Q: The target is an orphan protein from Vibrionales, or possibly one domain of it: MKRRKDIFNAFFKAQDRFQLAAPSGFEPDVIHDYIHWGMVLSSSYEHEAEDENLLLCELFLRQVYFHLLEAIQDPTRTRTFRRVCLDSVHTPLFCLKRYYYQFEHGDVKFLQLQQQLRLIQTFLD

The starting nanobody, numbered sequentially along the chain, is: DVQLVESGGGLVQAGGSLRVSCAASGRTSRILLMGWFRQAPGKEREFVAAIVWIDGETYYADSVKGRFTISRDSAKNTVYLQMNSLKPEDTAVYYCAAMSGDAVLSSPPSGLDFYWGQGTQVTVSS

A: All structures and effects on binding here are computed estimates, untested by experiment.

Q: The first variant changes the binder's Ser29 to Met and Tyr59 to Phe. Ser29 in CDR1 grazes the target's Gln15, Asp16 and Gln19, while Tyr59 in CDR2 has no steady contact. True or false: predicted binding falls.

A: True, it falls sharply, and no reliable pose emerges. Methionine may fit poorly in those polar surroundings, but either mutation could be responsible.

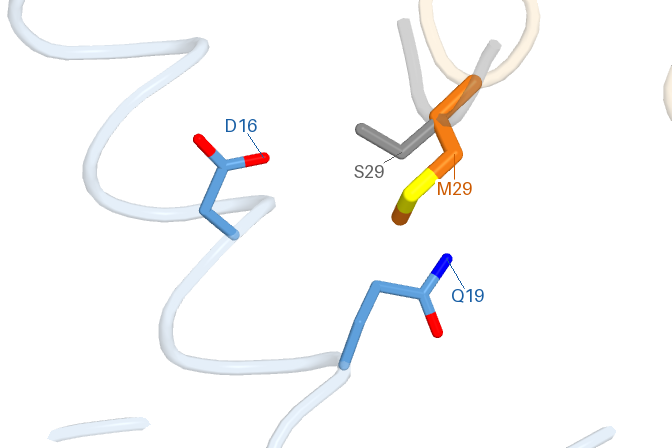
Ser29 to Met near the target's Asp16 and Gln19, with the old side chain gray, the new one orange and target residues blue. Dashes in these pictures mark polar contacts in a single prediction; the discussion ignores those that don't recur across predictions.

Q: Next come Ile54 to Gln and Gly111 to Leu. Ile54 in CDR2 rests against the target's Gln63, Phe66 and His67; Gly111 in CDR3 has no lasting contact. Is modeled binding stronger or weaker?

A: Much weaker, with no trustworthy pose. A polar amide may suit that partly aromatic patch poorly, or the loop may need glycine's flexibility.

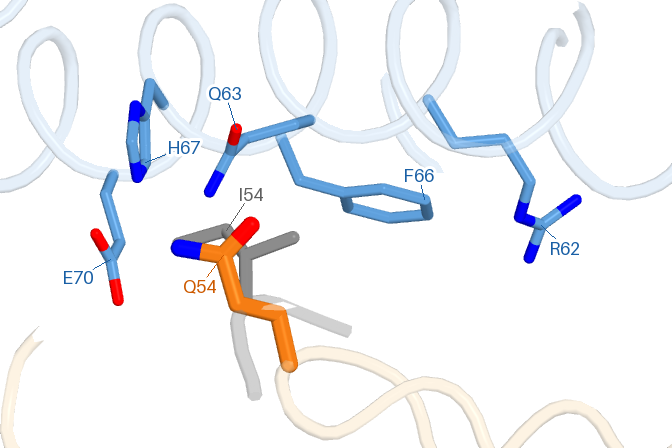
Ile54 to Gln, with the target's Gln63, Phe66 and His67.

Q: Arg30 in CDR1 lies on the target's Phe12 and forms a salt bridge with Asp16. Is Arg30 to Thr bad news for predicted binding?

A: Yes, it suffers badly, and the binder cannot be placed confidently. Threonine probably lacks the reach and charge to serve both partners.

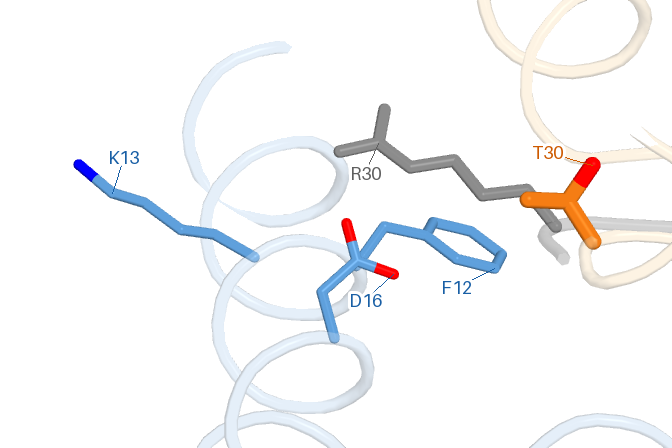
Arg30 to Thr, with the target's Phe12, Lys13 and Asp16.

Q: Suppose we introduce Ile54 to Ala and Glu57 to Asp. Ile54 covers the patch around the target's Phe66, and Glu57 in CDR2 pairs with its Arg62 and Lys109. What happens to modeled binding?

A: It decreases greatly, leaving no credible pose. Alanine removes most of the hydrophobic side chain and aspartate shortens the acid; this pair cannot separate their effects.

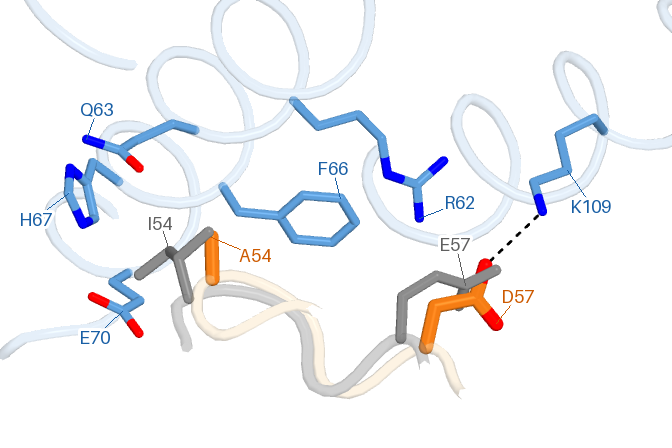
Ile54 to Ala and Glu57 to Asp, with the target's Arg62, Gln63, Phe66, His67 and Lys109.

Q: Now Glu57 to Asp comes with Ser110 to Asn. Glu57 holds those two salt bridges, and Ser110 in CDR3 brushes the target's Tyr45 and Leu56. Does this reduce predicted affinity?

A: No, it stays about level, and the parent sequence is retained. Asp57 keeps both bridges, which points toward Ala54 as the previous variant's problem. Asn110 meets the target's Asp51, and CDR3's added contacts may offset losses in CDR1, including Arg30's salt bridge.

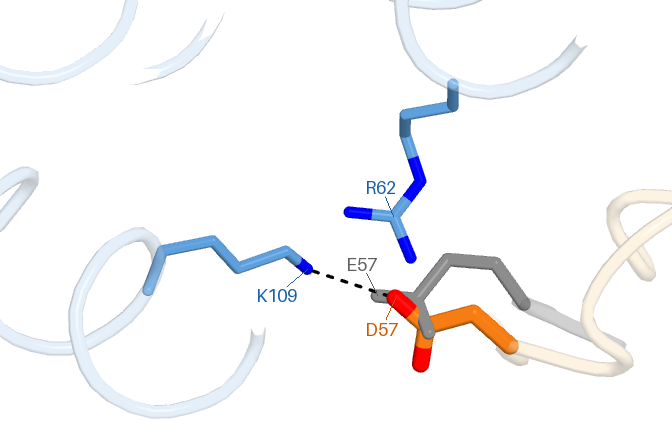
Glu57 to Asp, with the target's Arg62 and Lys109.

Q: Take Arg30 to Lys with Gly111 to Asn. Arg30 engages the target's Phe12 and Asp16, and Gly111 has no steady partner. True or false: the variant is expected to bind less well.

A: True, far less well, with no dependable pose. Lysine keeps the charge but lacks arginine's flat guanidinium group, which may matter beside Phe12. Losing the glycine could also be responsible.

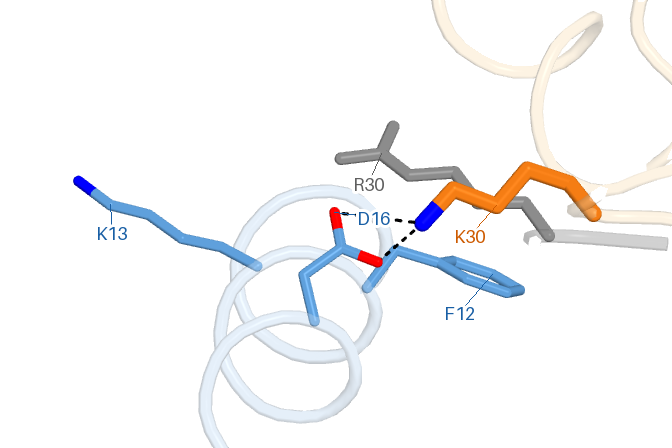
Arg30 to Lys, with the target's Phe12, Lys13 and Asp16.

Q: What about Tyr59 to Lys and Gly101 to Ala? Tyr59 lacks a stable contact, and Gly101 in CDR3 just reaches the target's Phe12. Stronger or weaker in the model?

A: Stronger, and this becomes the parent sequence. In a shifted pose, Lys59 forms a salt bridge with the target's Glu58, and Ala101 sits against its Phe8 and Phe12. The binder's Val104 and Leu105 gain packing, while Leu32 loses some. Both the charge pair and the added methyl group plausibly help.

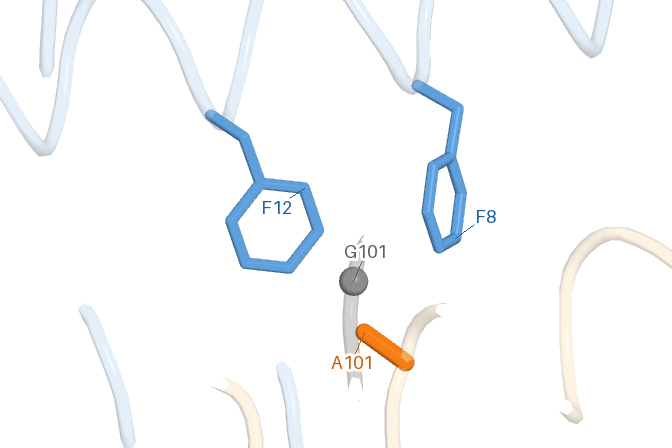
Gly101 to Ala, with the target's Phe8 and Phe12.

Q: Ser110 now lightly touches the target's Asn53. Is Ser110 to Phe bad news for predicted binding?

A: Yes, it suffers. Phe110 reaches the target's Met1 and Lys5, but the pose moves, and the binder's Val104, Leu105 and Pro109 lose contacts with Leu56, Phe8 and Asp51, respectively. The bulky ring seems to displace more useful packing than it brings.

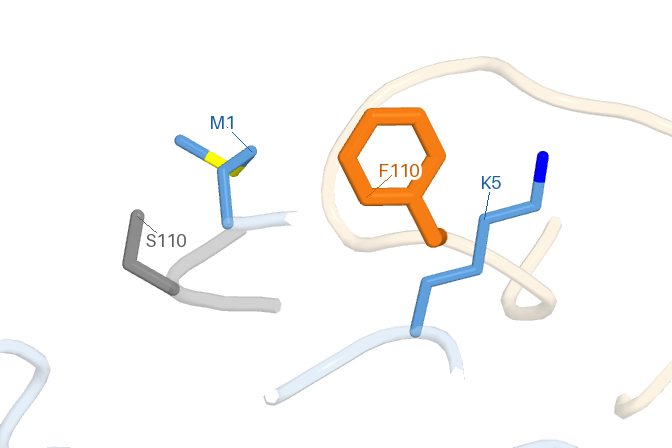
Ser110 to Phe, with the target's Met1 and Lys5 and the old binder overlaid on the new pose.

Q: Consider Asp55 to Glu and Pro109 to Phe. Asp55 in CDR2 pairs with the target's Arg62 and touches Phe66. Pro109 in CDR3 leans on its Asp51 and makes a backbone hydrogen bond to Asn53. What does modeled binding do?

A: It drops steeply, and no convincing pose remains. The longer acid may misalign the salt bridge, or removing proline may reshape the loop.

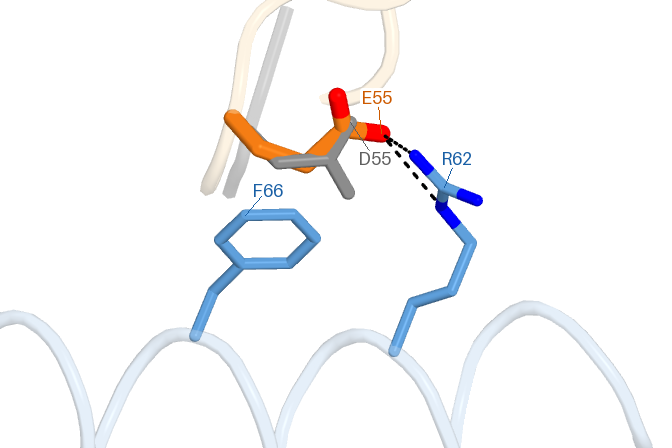
Asp55 to Glu, with the target's Arg62 and Phe66.

Q: In CDR3, Leu105 lies against the target's Lys5 and Phe8, and Ser107 skims its Arg4. Do Leu105 to Val and Ser107 to His reduce predicted affinity?

A: Yes, greatly. Val105 only grazes the target's Lys5 and Asn9, His107 finds no steady partner, and the binder's Val104 and Pro109 lose contacts. Valine may be too short to anchor the loop, though histidine could share the blame.

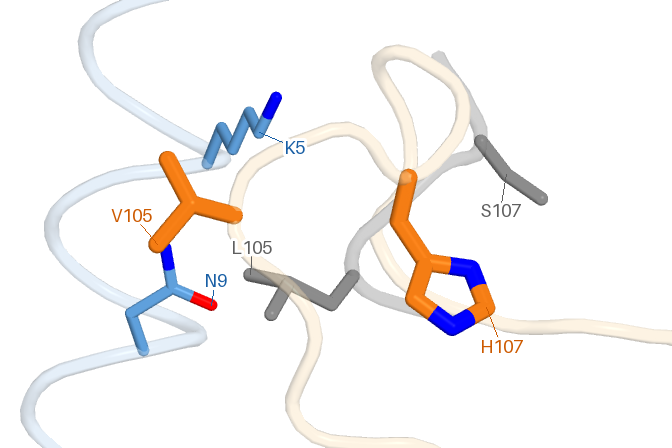
Leu105 to Val and Ser107 to His, with the target's Lys5 and Asn9 and the old binder overlaid on the new pose.

Q: Next are Lys59 to Leu and Ser107 to Trp. Lys59 pairs with the target's Glu58, and Ser107 is at the edge of its Arg4. True or false: predicted binding weakens.

A: True, by a wide margin, with no reliable pose. Leucine cannot form the salt bridge, and tryptophan may crowd CDR3.

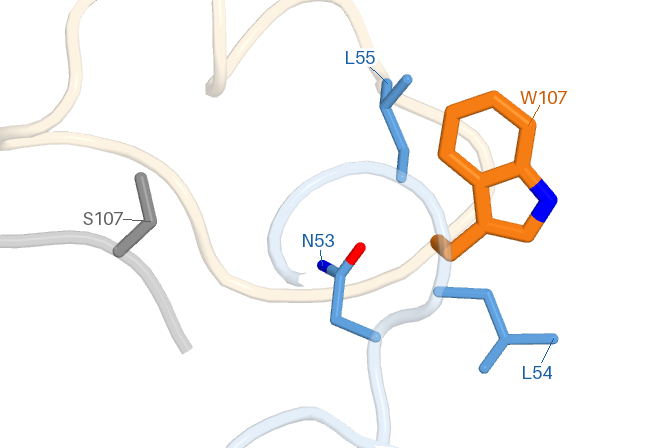
Ser107 to Trp overlaid on the earlier pose, with the target's Asn53, Leu54 and Leu55.

Q: Pro109 contacts the target's Asp51 and Asn53, and Leu112 in CDR3 rests on its Leu55. With Pro109 to Ile and Leu112 to Pro, is modeled binding stronger or weaker?

A: Weaker. The pose shifts, leaving Ile109 just brushing the target's Met1 and Pro112 against its Leu56. The binder's Val104 and Leu105 lose hydrophobic contacts, and Glu57 nears the target's like-charged Glu58. Relocating a proline probably changes the loop's shape.

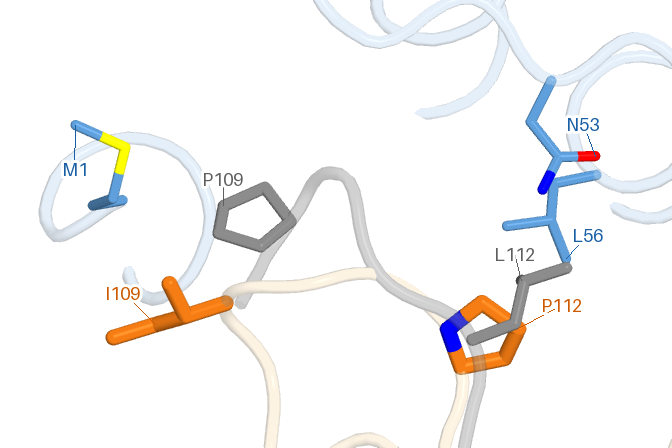
Pro109 to Ile and Leu112 to Pro, with the target's Met1, Asn53 and Leu56 and the old binder overlaid on the new pose.

Q: Arg30 still meets the target's Phe12 and Asp16. Is Arg30 to Trp bad news for expected binding?

A: Yes, it declines. Trp30 keeps the Phe12 contact but cannot form a salt bridge with Asp16, and the binder's Lys59 loses its bridge too. A flat side chain alone apparently cannot replace arginine.

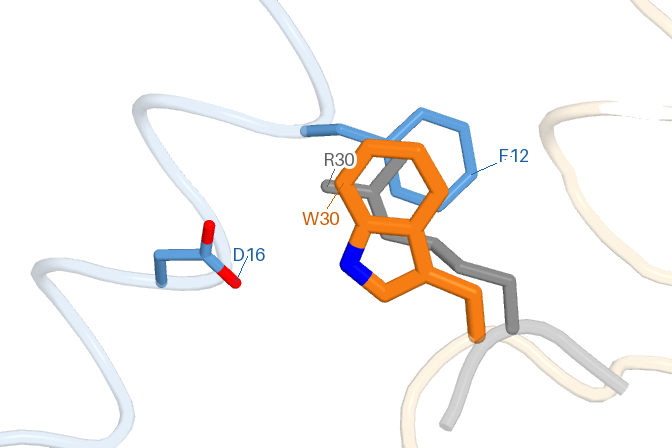
Arg30 to Trp, with the target's Phe12 and Asp16.

Q: Suppose Leu32 changes to Val and Ser107 to Asp. Leu32 in CDR1 sits on the target's Phe60, and Ser107 grazes its Arg4. What happens to predicted binding?

A: It decreases sharply, with no credible pose. Valine may fall short of Phe60, but Ser107 has also been replaced in two other poor variants, so the cause is unclear.

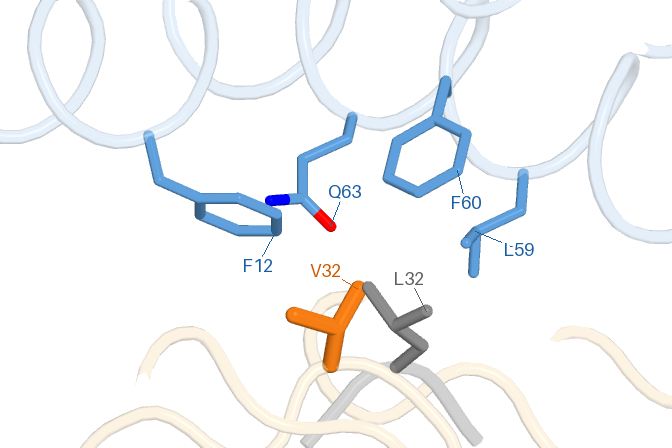
Leu32 to Val, with the target's Phe12, Leu59, Phe60 and Gln63.

Q: Glu57 lies against the target's Arg62 and bridges to both Arg62 and Lys109. Does Glu57 to Asp, on its own, reduce predicted affinity?

A: No, it raises it, giving a new parent sequence. Asp57 keeps all those contacts, although it sits near the target's negative Glu58. The contacts don't explain the gain; perhaps the shorter acid pays less to be held still.

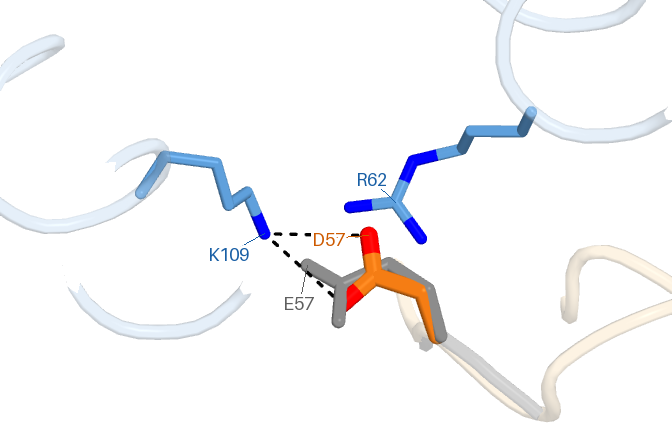
Glu57 to Asp, with the target's Arg62 and Lys109.

Q: Now take Met99 to Ile and Phe114 to Tyr, both in CDR3. Met99 skims the target's Leu55, Leu56 and Leu59, and Phe114 has no steady contact. True or false: modeled binding falls.

A: False, it improves, and both mutations join the parent sequence. Ile99 keeps the same light contacts and Tyr114 brushes the target's Leu55, while the binder's Pro109 loses its hydrogen bond and Leu112 leaves Leu55. Nothing there accounts for the gain, though the loop may be better supported internally.

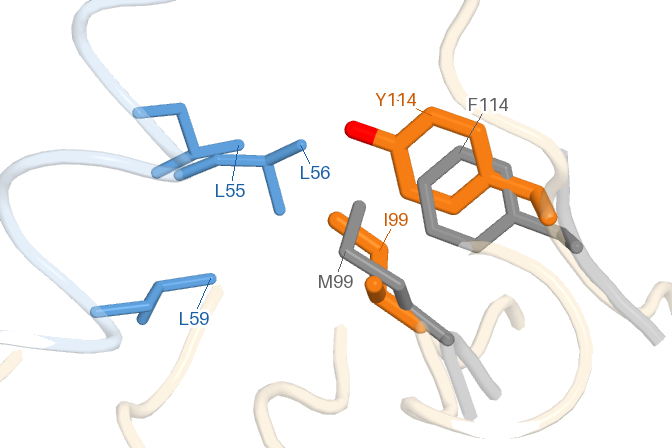
Met99 to Ile and Phe114 to Tyr, with the target's Leu55, Leu56 and Leu59.

Q: Leu32 touches the target's Phe60 and Gln63, and Leu105 its Lys5 and Phe8. With Leu32 to Arg and Leu105 to Val, is predicted binding stronger or weaker?

A: Much weaker, with no trustworthy pose. Putting a charge on a hydrophobic patch and shortening a CDR3 anchor could each hurt.

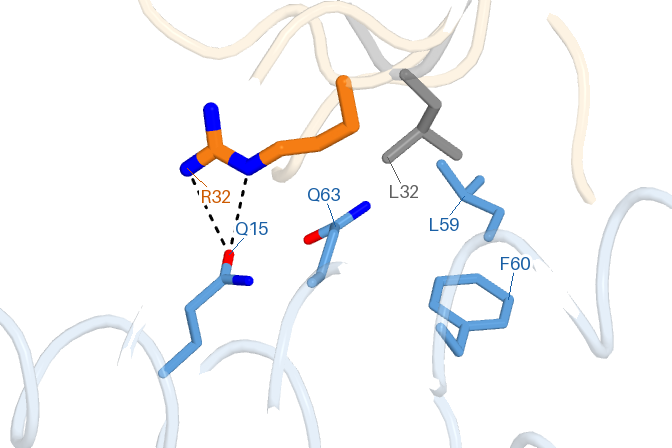
Leu32 to Arg, with the target's Gln15, Leu59, Phe60 and Gln63.

Q: Which design is best overall?

A: The one carrying Glu57 to Asp, Tyr59 to Lys, Met99 to Ile, Gly101 to Ala and Phe114 to Tyr. It has a confidently modeled interface and is predicted to bind far better than the start.

Its sequence is: DVQLVESGGGLVQAGGSLRVSCAASGRTSRILLMGWFRQAPGKEREFVAAIVWIDGDTKYADSVKGRFTISRDSAKNTVYLQMNSLKPEDTAVYYCAAISADAVLSSPPSGLDYYWGQGTQVTVSS

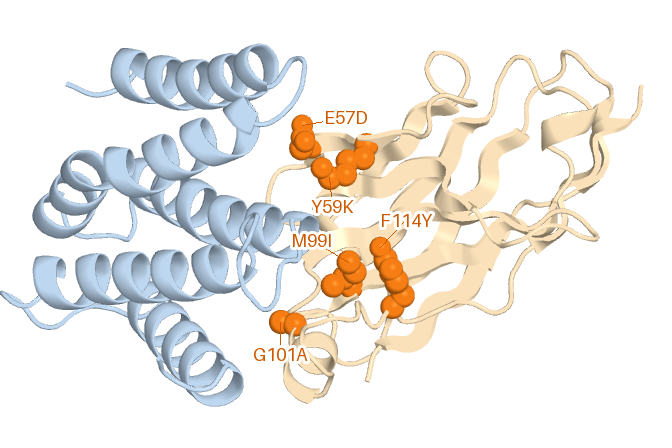
The final complex, with the target pale blue, the binder pale orange and side chains that differ from the start as orange spheres.

Q: What does this target want from a binder?

A: The predictions favor hydrophobic side chains along its helices: the binder's Leu32 on Phe60, Leu33 and Val52 on Leu59, Ile54 around Phe66, and Ala101, Val104 and Leu105 across Phe8, Phe12 and Leu56. They also favor complementary charges in CDR2, with Asp55 and Asp57 facing the target's Arg62, Asp57 also reaching Lys109, and Lys59 facing Glu58. Arginine is preferred at binder position 30, against Phe12, although its salt bridge is absent from the final model.

They disfavor replacing that arginine or putting a bulky ring at binder position 110. Less certainly, since these mutations came in pairs, they argue against shrinking or adding polarity to the hydrophobic anchors, and against replacing Ser107, Pro109 or Gly111, which probably shape CDR3.